Mutants of a nanobody modelled against an integrase SAM-like N-terminal domain-containing protein

The target was the integrase SAM-like N-terminal domain-containing protein from unclassified Oleiphilus.

Target sequence: MDAKIVLDEAQPGLADRMTKVCQKNALCERTFHTYEQWIAQYLTFNGLSNPFSLNEKNVKEFLRHVTRRLSPSRARLNQARQALEFFYSQVLKRPLEESAYALPSSK

Starting nanobody (VHH), numbered sequentially along the chain: EVQLVESGGGLVQAGGSLRLSCVASGIDLSSRGTAWYRQPPGNERDWVATIYGDEIHYADSVKGRFTVSRDNAKNTLYLQMNSLEPEDTATYYCWDLGEDIWGQGTLVTVSS

Predicted starting complex, target first:
């Protein structure tokens, strides 16, 4: 499913806002696409709930899921964390506590 | 041009109530996401509540005390604040997700 469709399903207007915020911050096209994909996965993981209702617990659970299910490289996991930090602070104007982005223990 | 104008702030005793208004022009609040934030003195802006259509979400710190509503005919967003505490002292802003614009803010001071 197209990431923009997922974003707008969770919150109408979100895809356009994310595009505008990424342009304002001069993110290159590759970085923007990477962040958009991570946020779409995050919202899908949370059942397309409205992103304003999702908090530190949801971020922690998603990052644990990514670590456990995908066994990602350190760089890829950092991209997911960076995408979520960007999303909450810049797109939603709702910064979360730093502890939300702590990477879970590996198994 | 798109504008948001907050009003209704003032001085109130702890336990009291206030109703804030956010009047929008240049956008239709019924079709978009709009939020209340507050900035306590010397602190960063904190999210209070968001409304989109009939969906309303509240920060944990205000659940049960604050109520958001919207009058589409007047293109106005309301924040009803009950059981106010000194910790609620802040400048309250409305924010439009789509245009990323803020109002000028309205000051609420809660005295003990």

All structures and binding effects described here were computed, not measured.

The first mutant carried Gly33Pro in CDR1 of the binder and was favored by the calculation over the starting design. Glycine had only grazed target Gln11, whereas proline rested against it, although binder Leu97 lost its own contact with that residue. The ring may have helped by adding a small nonpolar surface or by stiffening the loop. This mutant became the running best.

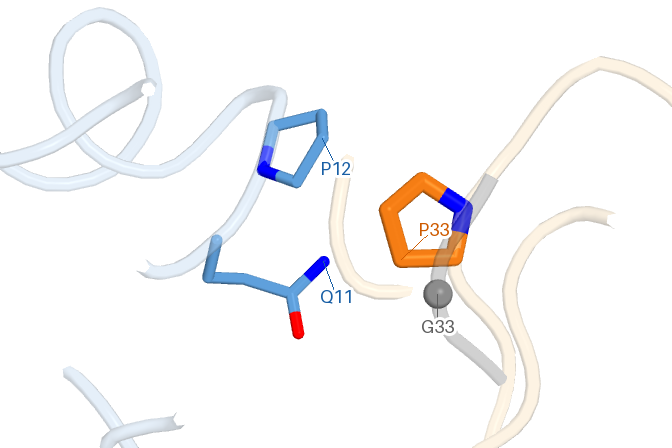
Gly33Pro beside target Gln11 and Pro12, with the old side chain in gray, the new one in orange and target residues in blue. Each close-up shows one of several predicted models, with close polar atoms joined by dashes; the text follows the consensus of the predictions, so the two can differ.

Trp95Leu, in CDR3, was strongly disfavored. The tryptophan had lain against target Arg17, Phe52 and Lys93, and with leucine in its place no reliable complex was predicted. A broad aromatic face probably suited the long arginine and lysine side chains better than a smaller, branched one did. The mutation was discarded.

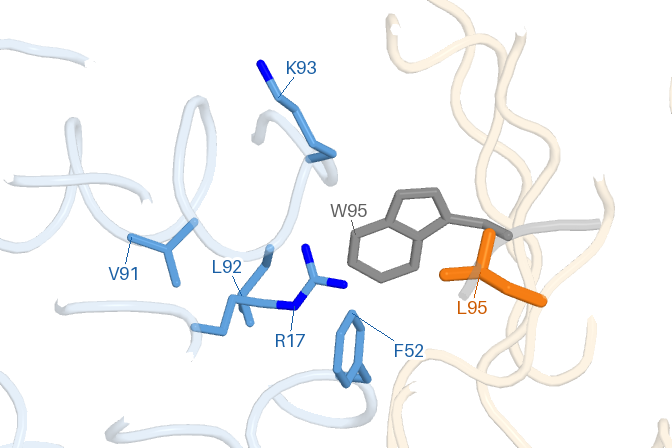
Trp95Leu with target Arg17, Phe52, Val91, Leu92 and Lys93.

The next mutant combined His57Asn in CDR2 with Trp95Tyr and Leu97Trp in CDR3, and the calculation favored it by a wide margin. Binder Leu97 had touched target Gly13, Arg17 and Phe52. The larger Trp97 spread across target Gln11, Leu14, Arg17, Phe52 and Leu92, hydrogen-bonded to the backbone of Val91, and bonded to Arg17 through its own backbone. Binder Tyr95 stayed against target Lys93, gave up Phe52 and formed a hydrogen bond to Arg17. Binder His57 had contacted target Asn50 and hydrogen-bonded to Ser53, whereas Asn57 lay against Arg94 and hydrogen-bonded to it.

The binder also shifted on the target. Its Pro33 moved from target Gln11 to Phe52, its framework Trp47 exchanged target Phe52 for Pro95, and its framework Tyr37 transferred a hydrogen bond from the backbone of target Leu92 to that of Lys93. Fuller coverage of the hydrophobic patch and the new polar contacts may both have contributed, but this mutant could not separate them. All three mutations were carried forward in the new running best.

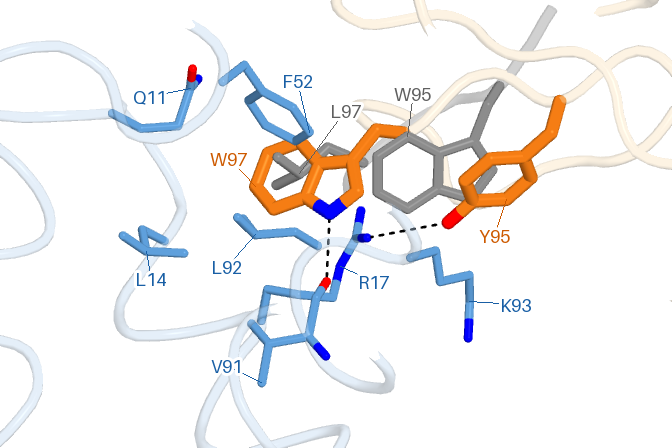
Leu97Trp and Trp95Tyr with target Gln11, Leu14, Arg17, Phe52, Val91, Leu92 and Lys93.

Tyr52Gln, in CDR2, was disfavored relative to that design. The binder's tyrosine had lain against target Asn50 and Phe52 and hydrogen-bonded to Asn50, while glutamine kept only the Phe52 contact. Although glutamine can form hydrogen bonds, the rigid ring seemed better able to hold a polar group beside the asparagine.

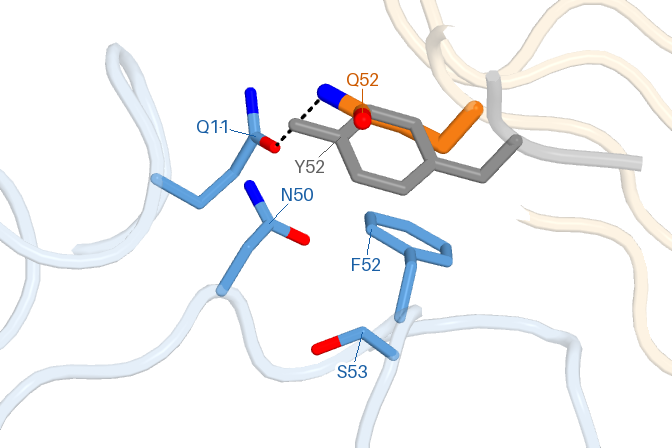
Tyr52Gln with target Gln11, Asn50, Phe52 and Ser53.

Pairing Tyr52Trp with the reversion Tyr95Trp gave a mutant that the calculation strongly disfavored. It could not be placed on the target with confidence. The two tyrosines had hydrogen-bonded to target Asn50 and Arg17, respectively, so either the loss of their hydroxyls or the added bulk may have been responsible. Both tyrosines were retained.

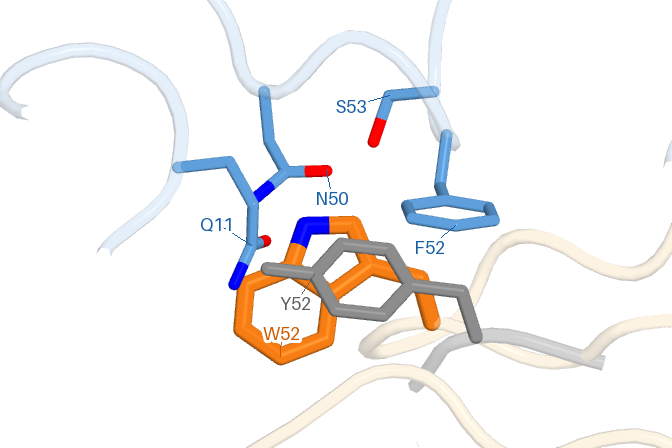
Tyr52Trp with target Gln11, Asn50, Phe52 and Ser53.

Pro33Met together with Tyr52Ser was disfavored. Binder Met33 kept the contact with target Phe52 and also reached Gln11, while Ser52 hydrogen-bonded to Gln11 and left Asn50 and Phe52. Binder Trp47 and Thr50 turned from target Pro95 and Arg94 to Phe52. Binder Tyr37 regained its bond to the backbone of target Leu92, but Asn57 lost its bond to target Arg94. The new contacts apparently did not make up for those lost around Asn50 and Arg94.

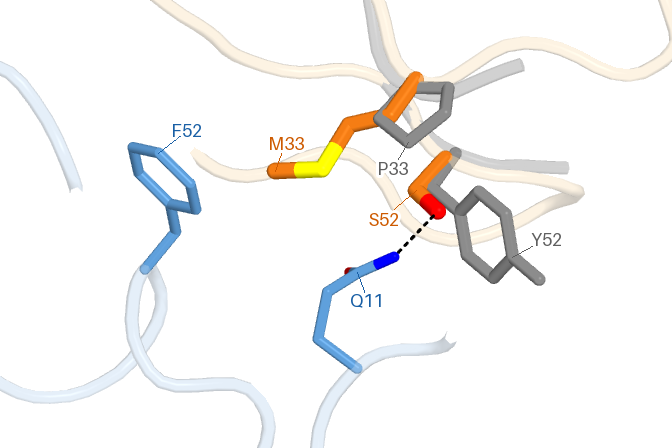
Tyr52Ser and Pro33Met with target Gln11 and Phe52, the old binder laid onto the new pose.

The single mutation Trp97Met was heavily disfavored, and no dependable pose emerged. Methionine is hydrophobic, but it has neither the flat surface that tryptophan had spread over target Leu14, Phe52 and Leu92 nor a ring NH to offer the Val91 backbone. The result suggested that hydrophobicity alone was not enough at this position.

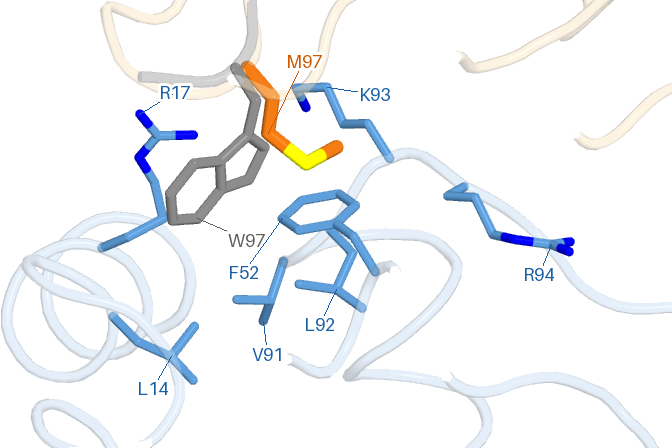
Trp97Met, laid onto the earlier design's pose, with target residues including Leu14, Arg17, Phe52, Val91 and Leu92.

A mutant bearing Pro33Lys and Asn57Ser was strongly disfavored by the calculation. Its placement was too uncertain for contacts to be read. Lysine would put a charge where proline had met target Phe52, not far from the positive Arg94, and serine might be too short to reach Arg94 as asparagine had. Neither explanation was tested separately.

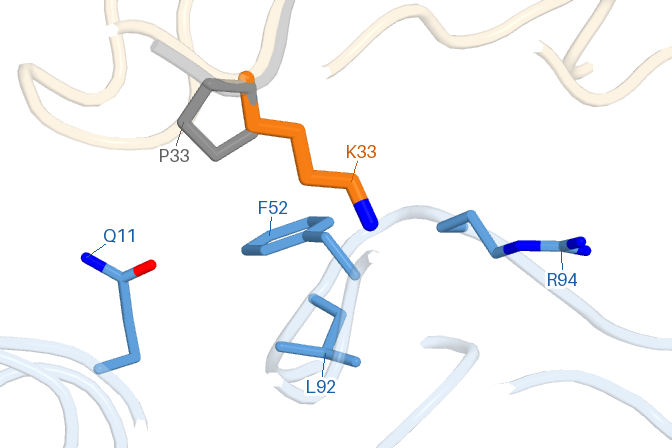
Pro33Lys, laid onto the earlier design's pose, with target Gln11, Phe52, Leu92 and Arg94.

Trp97Gln was also disfavored by a wide margin and yielded no trustworthy model of the complex. Glutamine can donate a hydrogen bond, as tryptophan had to the backbone of target Val91, but its polar amide was presumably a poor match for the neighboring leucines and phenylalanine.

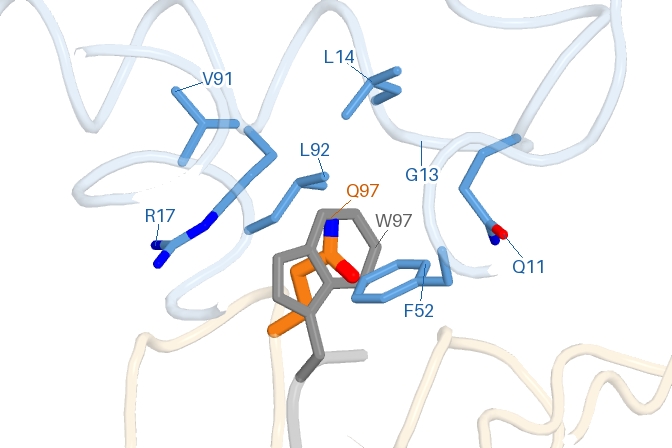
Trp97Gln with target Gln11, Gly13, Leu14, Arg17, Phe52, Val91 and Leu92.

When Tyr52Leu, Tyr95Trp and Trp97Gln were made together, the calculation disfavored the result. In a shifted pose, binder Leu52 only skimmed target Gln11, Pro12 and Asn50, and Trp95 lay against target Arg17 and Lys93 without the tyrosine's hydrogen bond. Binder Gln97 bonded to target Gln11 and touched Arg17 but no longer covered the hydrophobic patch. Binder Pro33, Tyr37 and Trp47 returned to their earlier target partners, Gln11, Leu92 and Phe52. The penalty was smaller than for Trp97Gln alone, perhaps because Trp95 supported something like the earlier arrangement, though the contacts did not establish this.

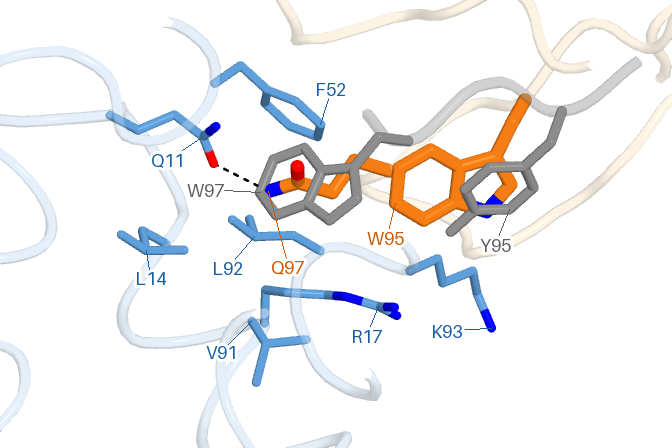
Trp97Gln and Tyr95Trp with target Gln11, Leu14, Arg17, Phe52, Val91, Leu92 and Lys93.

The combination of Tyr52Thr and Glu55Tyr in CDR2 with Asp100Tyr in CDR3 was strongly disfavored, and the prediction did not settle on a credible pose. In the running best, binder Tyr52 bonded to target Asn50, Glu55 touched target Ser53, and Asp100 lay against target Arg17 while forming a salt bridge with Lys20. Losing the ring at position 52 or the negative charge beside those basic residues could each have been costly.

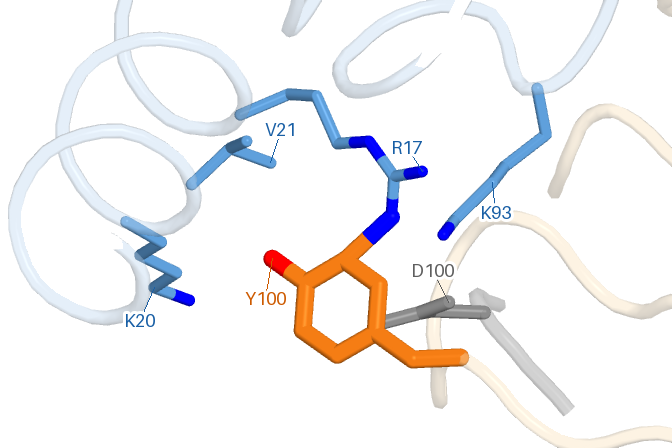
Asp100Tyr with target Arg17, Lys20, Val21 and Lys93.

The adjacent CDR3 mutations Trp97Tyr and Gly98Arg were heavily disfavored as a pair. Binder Tyr97 still met target Arg17, Phe52 and Leu92, but it missed Gln11 and Leu14 and bonded to the backbone of Leu92 instead of Val91. The backbone of binder Gly98 had hydrogen-bonded to target Arg17, whereas Arg98 merely brushed Pro12 and Lys20. The pose moved, and among other rearrangements binder Glu55 replaced Tyr52 as the hydrogen-bond partner of target Asn50. Both the smaller ring and a positive charge near a basic surface were plausible causes.

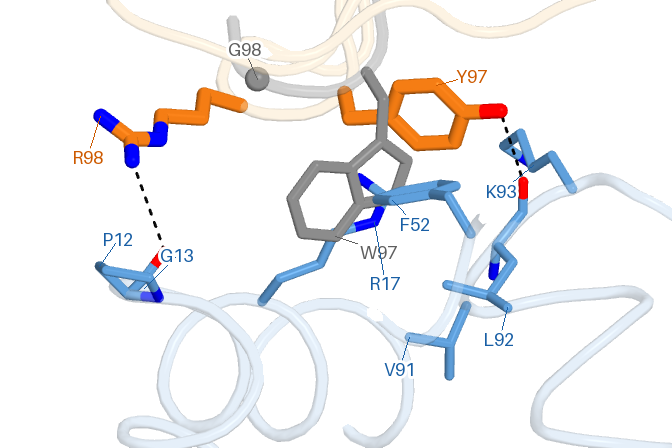
Trp97Tyr and Gly98Arg with target Pro12, Gly13, Arg17, Phe52, Val91, Leu92 and Lys93.

Glu55Thr in CDR2 with Glu99Ser in CDR3 was favored by the calculation. Like the glutamates they replaced, binder Thr55 rested on target Ser53 and Ser99 made only glancing contact with target Arg17. Elsewhere, binder Thr50 gained a contact with target Phe52. These small differences did not clearly explain the gain, and neither mutation could be credited alone. Both were carried into the new running best.

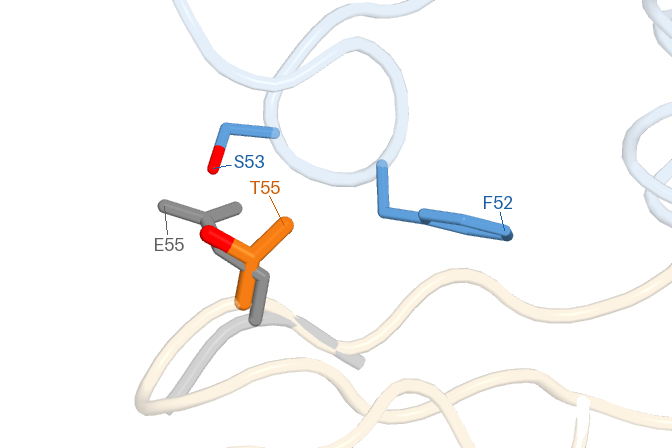
Glu55Thr with target Phe52 and Ser53.

On this background, Pro33Phe was strongly disfavored. Phenylalanine kept the proline's contact with target Phe52 and added Arg94, but binder Thr50, Thr55 and Asp60 lost their respective contacts with target Phe52, Ser53 and Glu97. The larger ring may have displaced its neighbors, or the loop may have depended on the rigidity of proline.

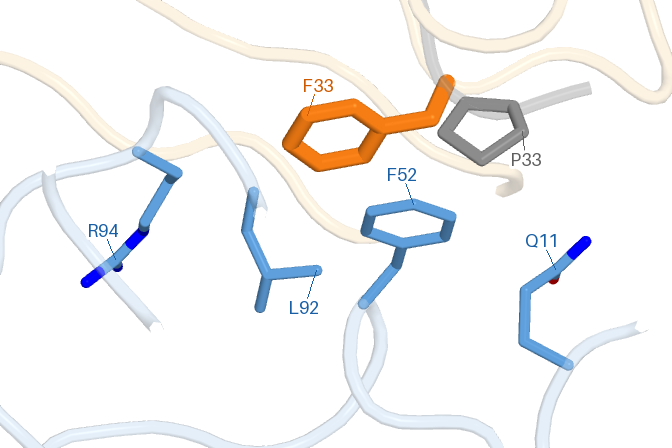
Pro33Phe with target Gln11, Phe52, Leu92 and Arg94.

A mutant with Tyr52Leu, Asn57Leu and Asp100Glu was disfavored. Binder Asp100 had simply rested against target Arg17 in the running best, and the longer Glu100 added salt bridges to Arg17 and Lys20. However, binder Leu52 touched target Asn50 without a hydrogen bond and lost Phe52, while Leu57 left target Arg94 for Ser53. Binder Trp47, Thr50 and Asp60 also lost contacts. Any benefit of the salt bridges appeared to be outweighed by the losses in and around CDR2.

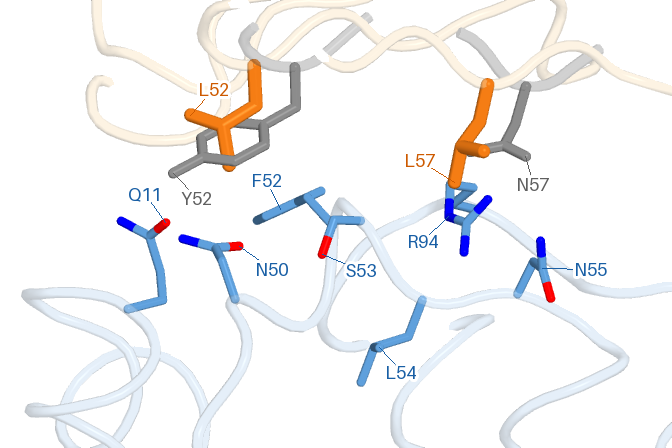
Asn57Leu and Tyr52Leu with target residues including Asn50, Phe52, Ser53 and Arg94.

Tyr52Ser was next combined with Gly98Asp, and the calculation disfavored this mutant. Binder Ser52 touched target Phe52 but no longer engaged Asn50. Binder Asp98 lost the glycine's backbone hydrogen bond to target Arg17 and only grazed that residue and Gln11. An acidic side chain near the arginine thus produced no salt bridge, and either lost hydrogen bond could have accounted for the outcome.

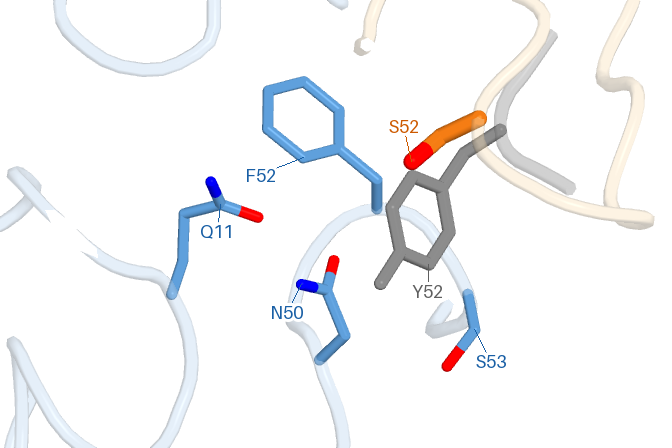
Tyr52Ser with target Gln11, Asn50, Phe52 and Ser53.

Asn57Thr with Asp100Gln was strongly disfavored. Binder Thr57 stayed against target Arg94 without the asparagine's hydrogen bond, and Gln100 stayed against target Arg17 without the aspartate's charge. Binder Tyr52 also lost its bond to target Asn50, and Thr50 and Asp60 parted from target Phe52 and Glu97. The size of the penalty may have reflected a polar network whose members held one another in place.

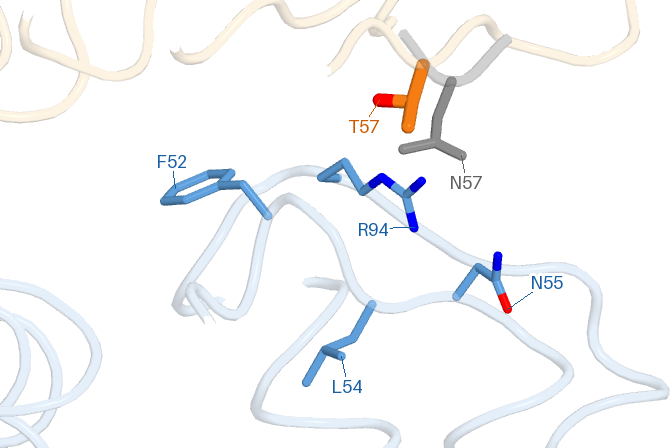
Asn57Thr with target Phe52, Leu54, Asn55 and Arg94.

The best design overall carried Gly33Pro, Glu55Thr, His57Asn, Trp95Tyr, Leu97Trp and Glu99Ser. The calculation strongly favored it over the starting nanobody, and its interface was predicted with confidence.

Final sequence: EVQLVESGGGLVQAGGSLRLSCVASGIDLSSRPTAWYRQPPGNERDWVATIYGDTINYADSVKGRFTVSRDNAKNTLYLQMNSLEPEDTATYYCYDWGSDIWGQGTLVTVSS

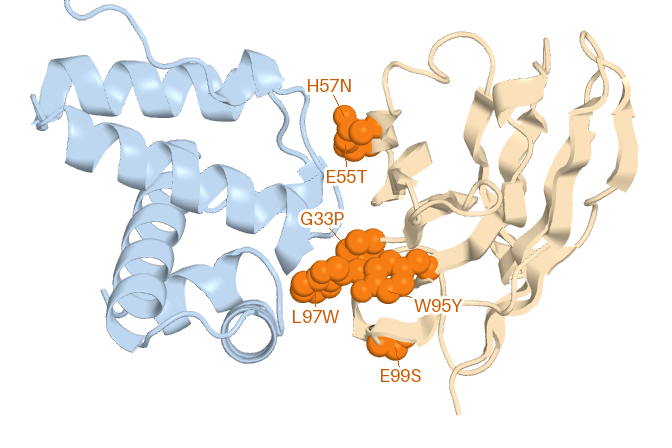
The whole final complex, with the target in pale blue, the binder in pale orange and the side chains that differ from the start as orange spheres.

Taken together, the predictions favored a binder that covered the target's hydrophobic patch at Leu14, Phe52 and Leu92 and hydrogen-bonded to the surrounding Arg17, Asn50 and Arg94. Single mutations in the binder supported tryptophan at 97 for the patch, tyrosine at 52 for target Asn50, a compact proline at 33 and an aromatic ring at 95. Evidence from combined mutations alone pointed to tyrosine as that ring, asparagine at 57 for target Arg94, glycine at 98 for target Arg17, and small neutral residues at 55 and 99. Binder Tyr37, Trp47, Thr50 and Asp100 added contacts but were never tested individually.

The changes to avoid, according to the predictions, were replacing the rings at 52, 95 or 97 with nonaromatic side chains and placing a bulky ring at 33. Mutants that gave up the CDR2 hydrogen bonds to target Asn50 and Arg94 were disfavored even when they gained packing or salt bridges elsewhere.